Editing a minibinder against a carboxypeptidase regulatory-like domain protein

The target is a carboxypeptidase regulatory-like domain-containing protein from Planctomycetaceae, possibly just one domain of it. Its site combines nonpolar side chains on strands with charged loops and a short helix.

Target sequence: MKKLNVLVLLMVLSLAGCGDGRPAVVPISGTVTLNGDPVEGVTVMFVVEEVADGYARPSAGKTDAQGKFTISTYGNEDGMPVGKYKVGFIKKELLSKAPENEYSENPEASLKSIKYKWHTPRNVADPNESGITAEVTKNGLEPATFALEGGGDIETDGVMANEP

Starting minibinder, 83 residues: GEERKELRIELILLLHKVLKRNGEKVSPKEIAKRVDEILKEFPDEDFLLPFVEFAVRELEVKGKPVSIESILRALREVVPPQQ

Structure prediction before any mutation:
């Protein structure tokens, strides 16, 4: 049974008016579906469309078994600043990794043995190229549900291949 | 733990692949050393692998040099120091 420590209490107090120069955050959650189903383990990354003076940190979360993500920016699940965002989604599973003890002995063979399954479509991975945007206001995230279609590409030796 | 070991392996493999395709000649031992430096600089970042992948994509899309130093610089812009 782990305690909440003094550190957590101090963070709550600092939120009450620290004025440390970081933007205020809005608690944010959303959901992701893949081909109509909840999808676990998708990293969701939000990048501000227009960088405010001195701020560029992405906001990110990872979907749970119900496809729900909760956003962290400056601390655990603290949310994200109000603004307009570009959004990216990635779940990439290592299917066959190089023997971890063999990398320094056989680096080329290790690279050729690597296979990844891209559960999410490749074209939504980069926030700057996904074409997916969202807005955060005091009222939350809009849209708060993201429906992805496709996925299943196999990456071998850094080369993408479509698998039916 | 075991999760940090797997992260280390994935970062090594990612950097090896990325540096090689961008013409960088770096030995496997040096790549592992630089990955250990990244892990030390960002010990508590839960999204480190995605952020490194994002930094690499930014460099490549913008046609900028891709080296361990440029990746680190770009990564620091994505994962800024604690205030």
């Amino acid at each position: 049974m782990k305690k909440l420590n003094v550190l957590v209490l101090l963070m709550v107090l600092s939120l009450a008016g620290c004025g440390d120069g970081r933007p205020a955050v809005v608690p944010i959650s959303g959901t992701v579906t893949l081909n109509g189903d909840p999808v676990e383990g998708v990293t969701v990354m939000f990048v501000v469309e227009e960088v405010a003076d001195g701020y560029a940190r992405p906001s990110a979360g990872k979907t749970d078994a119900q496809g729900k993500f909760t956003i962290s920016t400056y601390g655990n699940e603290d949310g994200m600043p109000v603004g307009k965002y570009k959004v990216g989604f990635i779940k990439k599973e290592l299917l066959s990794k190089a023997p971890e003890n063999e990398y320094s002995e056989n680096p080329e063979a290790s690279l050729k043995s690597i296979k990844y399954k891209w559960h999410t479509p490749r074209n939504v991975a980069d926030p700057n190229e996904s074409g997916i945007t969202a807005e955060v206001t005091k009222n939350g995230l809009e849209p708060a549900t993201f429906a992805l279609e496709g996925g299943g590409d196999i990456e071998t030796d850094g080369v993408m291949a479509n698998e039916p | 733990g075991e999760e940090r070991k797997e992260l280390r392996i994935e970062l090594i493999l990612l950097l090896h692949k990325v540096l090689k395709r961008n013409g960088e000649k770096v030995s496997p031992k040096e790549i592992a050393k630089r990955v250990d430096e990244i892990l030390k600089e960002f010990p508590d970042e839960d999204f480190l692998l995605p952020f490194v992948e994002f930094a690499v994509r930014e460099l490549e899309v913008k046609g900028k040099p891709v080296s361990i130093e440029s990746i680190l610089r770009a990564l620091r812009e994505v994962v800024p120091p604690q205030q």

Initially, binder helix 3 and the preceding loop cover target Met45, Pro58 and Ala60, while helices 1 and 2 meet target Tyr103 and its neighbours. All structures and changes in binding come from computation, not experiment. Each step edits the working design, the best so far.

1. P28A and A32M alter helix 2, where Pro28 rests on target Tyr103 and Pro107 and Ala32 has no lasting partner. The result is a better predicted binder and becomes the working design. Ala28 keeps both contacts, and Met32 reaches target Tyr103 and Ser104. The added packing may help, though neither edit is tested alone.

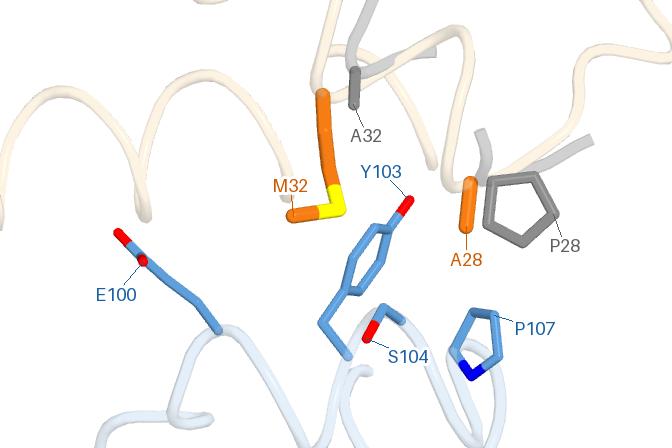
P28A and A32M, with old side chains gray, new ones orange, and target residues including Tyr103, Ser104 and Pro107 blue. These views use one predicted model apiece and draw its polar contacts as dashes; some don't hold up in repeat predictions, and the text doesn't count them.

2. H16Y replaces a helix 1 histidine that hydrogen-bonds to target Tyr103 and Glu108 and touches Pro107 and Leu111. This makes a poorer predicted binder and is dropped. Tyrosine retains only target Glu108 and Leu111, and the binder shifts, perhaps to accommodate the larger ring.

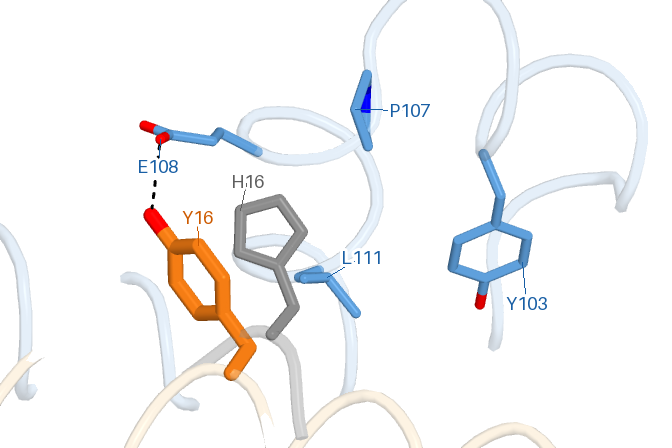
H16Y beside target Tyr103, Pro107, Glu108 and Leu111.

3. H16Y replaces the same histidine, now with P80R at a loop proline touching target Arg57. Predicted binding is about level, so the working design stands. Tyr16 meets target Pro107, Glu108 and Leu111, while Arg80 nears the like-charged target Arg22. New packing on target Tyr55 may offset the costs.

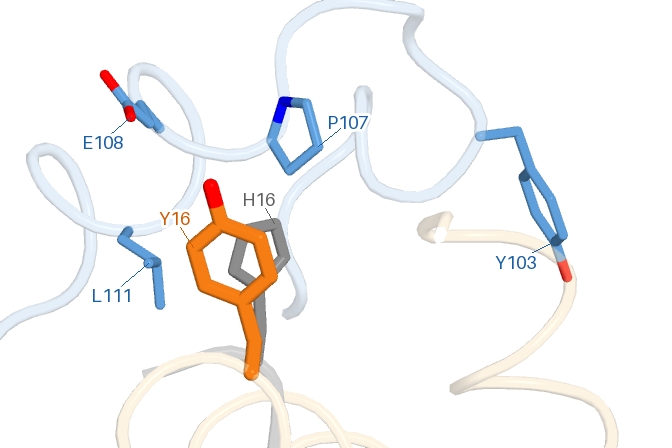
H16Y among target Tyr103, Pro107, Glu108 and Leu111.

4. E6Y and R57K change two salt-bridging residues: binder Glu6 pairs with target Lys97, and binder Arg57 with target Asp126 and Glu129. A far poorer predicted binder results, and is discarded. Tyr6 lies against target Leu94, Lys57 finds no stable partner, and the binder moves. Losing both charged anchors may be responsible.

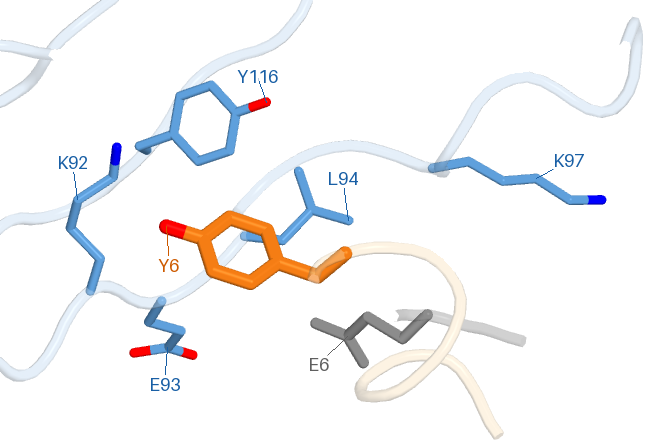
E6Y near target Leu94, Lys97 and Tyr116.

5. P50V, E58Q and E77R alter helices 3 and 4. Pro50 touches target Thr43, Glu58 hydrogen-bonds to target Asn128, and Glu77 has a backbone hydrogen bond with target Tyr55. Together they give a better predicted binder and are kept. In a shifted pose, Val50 meets target Met45 and Pro58, Gln58 disengages, and Arg77 grazes target Tyr55. Valine's nonpolar fit is a plausible but unisolated contributor.

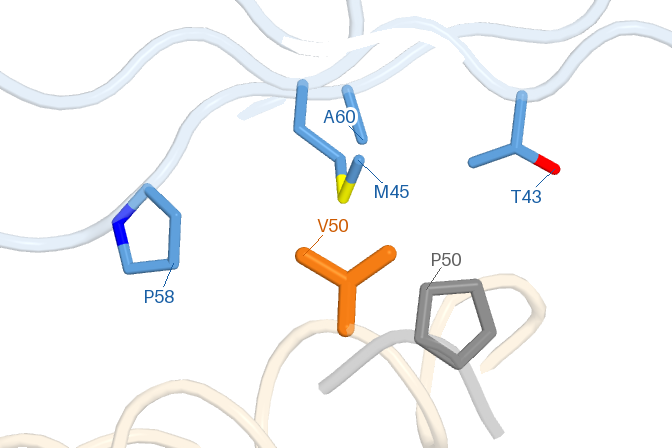
P50V with target Thr43, Met45, Pro58 and Ala60.

6. E45D shortens a loop glutamate that only brushes target Arg57. The variant is a far poorer predicted binder, so Glu45 stays. Asp45 holds no contact, the pose changes, and binder Glu10 loses its salt bridge to target Lys92. The slight original contact does not explain so large an effect.

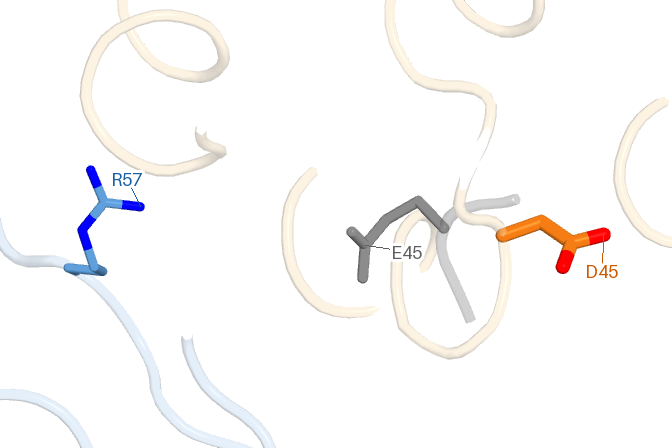
E45D beside target Arg57.

7. E53M replaces a helix 3 glutamate that by now has no persistent target contact. The design is a better predicted binder and carries forward. Met53 settles against target Met45 and Ile90, where a flexible nonpolar chain probably suits the surface better than a charge.

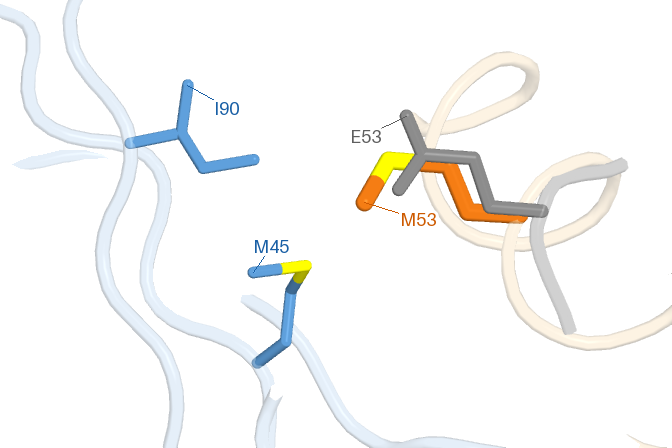
E53M with target Met45 and Ile90.

8. E6D, V50M and F51E come together. Glu6 grazes target Tyr116, Val50 covers target Met45, Pro58 and Ala60, and Phe51 lies on target Arg57 and Pro58. This far poorer predicted binder is set aside. Asp6 and Glu51 form salt bridges with target Lys97 and Arg57, respectively, and Met50 keeps valine's partners. However, the binder shifts and Met53 loses its packing, which may outweigh the new charge pairs.

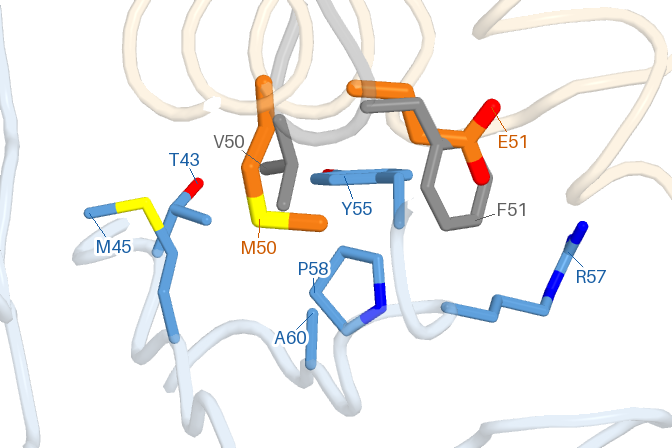
V50M and F51E near target Met45, Arg57, Pro58 and Ala60.

9. K20P and K29N replace Lys20, now free of the target, and Lys29, which touches target Pro107. The pair yields a poorer predicted binder and is dropped. Asn29 adds target Tyr103, Pro20 makes no contact, and binder Met53 leaves target Met45. Proline, lacking a backbone amide hydrogen, may disturb helix 1.

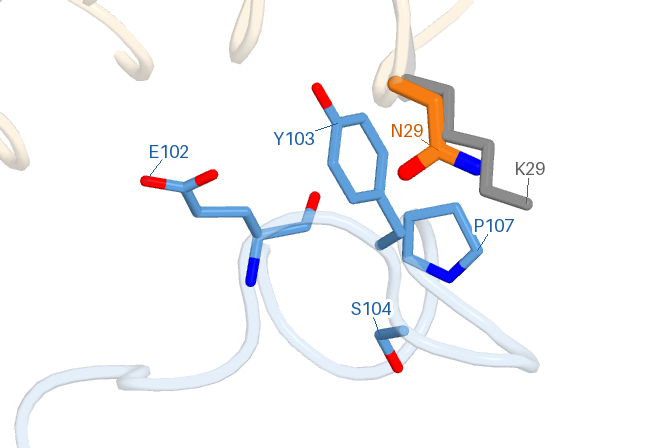
K29N near target Tyr103 and Pro107.

10. F47L and V50L change loop residue Phe47, on target Ala60 and Gly61, and Val50, on target Met45, Pro58 and Ala60. The outcome is a far poorer predicted binder, and neither is kept. Leu47 holds only target Ala60, and Leu50 meets target Thr43 and Met45 as the binder moves. Shape seems to matter here beyond hydrophobicity.

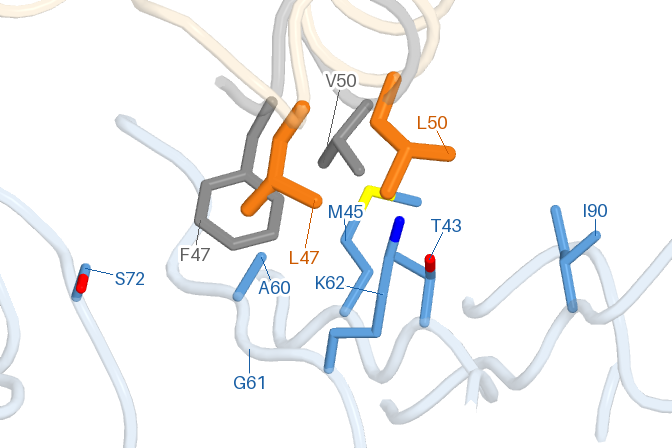
V50L and F47L with target Thr43, Met45, Ala60 and Gly61.

11. D46K reverses the charge of a loop residue with no regular target partner. Predicted binding hardly changes, and Asp46 stays. Lys46 hydrogen-bonds to target Asn76, and binder Glu45 pairs with target Arg57. These polar contacts may gain little over contact with water.

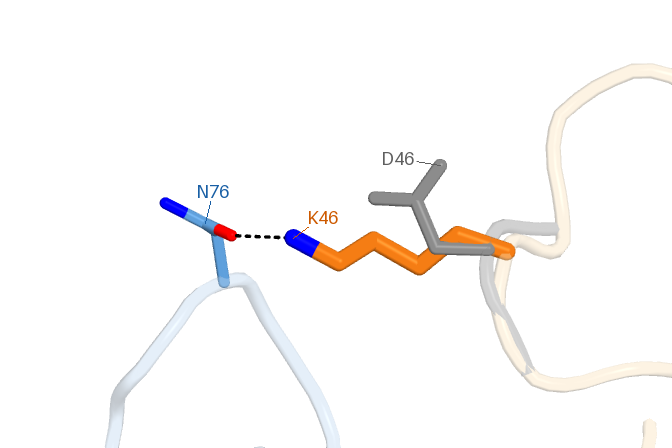
D46K beside target Asn76.

12. F47K removes the ring lying on target Ala60 and Gly61. It makes a far poorer predicted binder and is discarded. Lysine only skims target Ala60 and Ser72, and the pose shifts. A flexible charged chain probably cannot cover these small residues as a flat ring does.

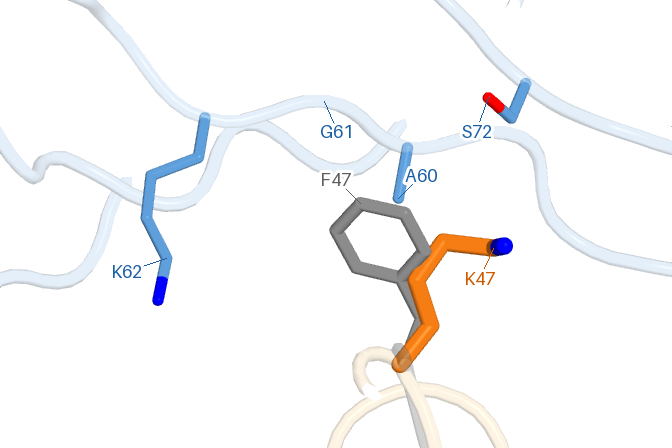
F47K near target Ala60, Gly61, Lys62 and Ser72.

13. I9T and F51Y alter Ile9, which touches target Ile114, and Phe51, on target Arg57 and Pro58. A better predicted binder emerges and becomes the working design. Thr9 adds target Leu94 and Pro99, while Tyr51 keeps target Pro58. Binder Arg8 and Glu10 gain backbone-mediated hydrogen bonds with target Pro99 and Tyr116, respectively. Helix 1 may sit closer, although the two edits' effects cannot be separated.

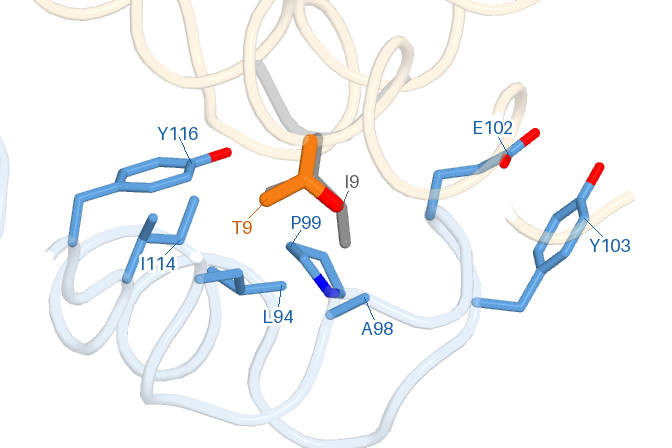
I9T among target Leu94, Pro99, Ile114 and Tyr116.

14. F47N puts a small amide in place of the ring on target Ala60 and Gly61. This is a poorer predicted binder, so Phe47 remains. Asn47 makes only glancing contact with target Ala60 and Ser72, again suggesting that the ring's broad packing matters.

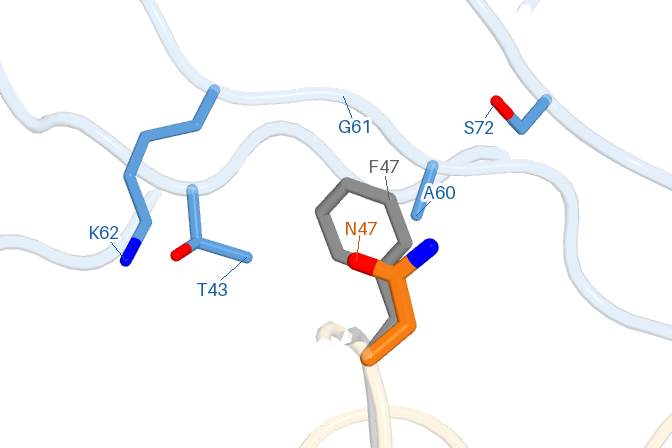
F47N near target Ala60, Gly61 and Ser72.

15. L13V, K29R and Y51D span three helices. Leu13 touches target Tyr116 and Asp157, Lys29 target Glu102 and Pro107, and Tyr51 target Pro58. The variant is a comparable predicted binder and is not adopted. Val13 meets target Ile114, Arg29 hydrogen-bonds to the backbone of target Ser104, and Asp51 pairs with target Arg57. Losses, including binder Glu10's salt bridge to target Lys92, may cancel these gains.

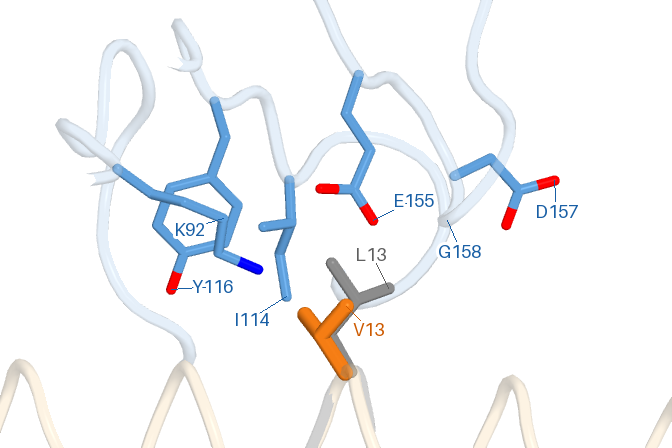
L13V near target Ile114, Tyr116 and Asp157.

16. R8F, A28S and V50I are combined. Arg8 hydrogen-bonds to the backbone of target Pro99 and Glu100, Ala28 sits against target Pro107, Glu108 and Leu111, and Val50 covers target Met45, Pro58 and Ala60. They produce a far poorer predicted binder and are dropped. Phe8 trades hydrogen bonds for packing, Ser28 holds only target Glu108, and Ile50 exchanges target Ala60 for Thr43. Any of these could contribute.

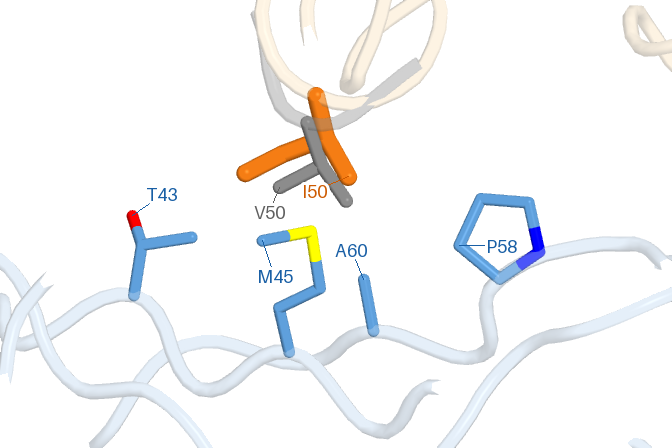
V50I with target Thr43, Met45, Pro58 and Ala60.

17. R57K alone replaces the binder arginine that bridges to target Asp126 and Glu129. Predicted binding is essentially unchanged, and arginine stays. Lys57 still pairs with target Asp126 and touches target Asn128, so a positive charge may suffice. This casts suspicion on E6Y in step 4, though the surrounding design differs.

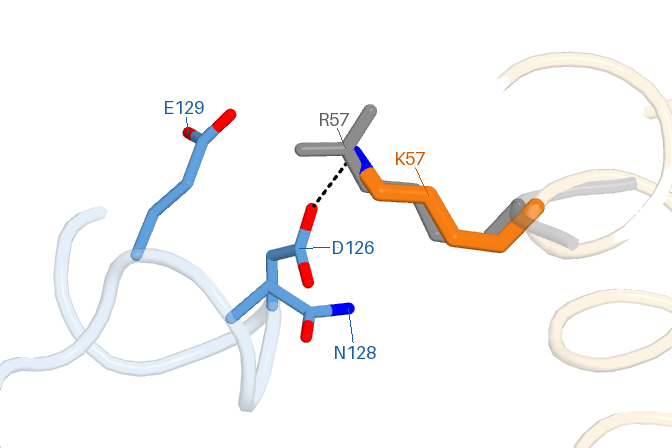
R57K beside target Asp126, Asn128 and Glu129.

The best design overall comes from step 13 and carries I9T, P28A, A32M, P50V, F51Y, E53M, E58Q and E77R. It is a far better predicted binder than the start, with a confidently modelled interface.

Final sequence: GEERKELRTELILLLHKVLKRNGEKVSAKEIMKRVDEILKEFPDEDFLLVYVMFAVRQLEVKGKPVSIESILRALRRVVPPQQ

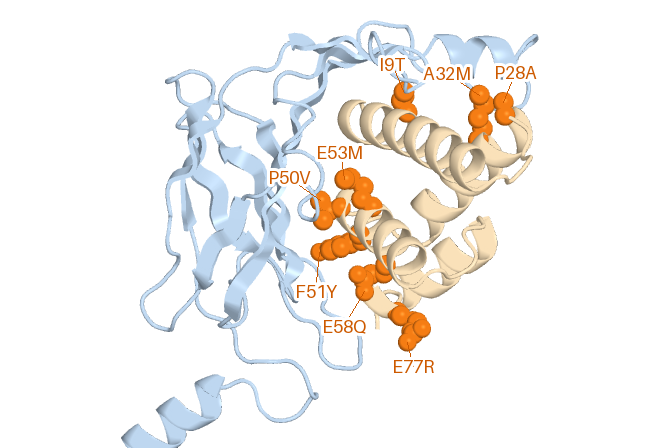
The final complex, with the target pale blue, the binder pale orange, and side chains that differ from the start as orange spheres.

The predictions favor closely fitted nonpolar packing on the target's strands. The clearest evidence is for binder Phe47 over target Ala60 and Gly61, and binder Met53 against target Met45 and Ile90. Binder Val50, Tyr51 and Phe54 complete this patch around target Pro58. With support only from combined edits, the predictions also favor small binder residues at positions 9 and 28, and methionine at 32, along the target stretch from Leu94 to Ile114. Complementary charges surround the packing: binder Glu10 with target Lys92, binder Lys17 with target Glu155, and arginine or lysine at binder position 57 with target Asp126.

On the binder, the predictions argue against lysine or asparagine at 47, aspartate at 45, and tyrosine alone at 16. Less certainly, they disfavor proline in helix 1 and anything larger than valine at 50. New salt bridges bring no predicted gain in these steps when existing contacts are lost along the way.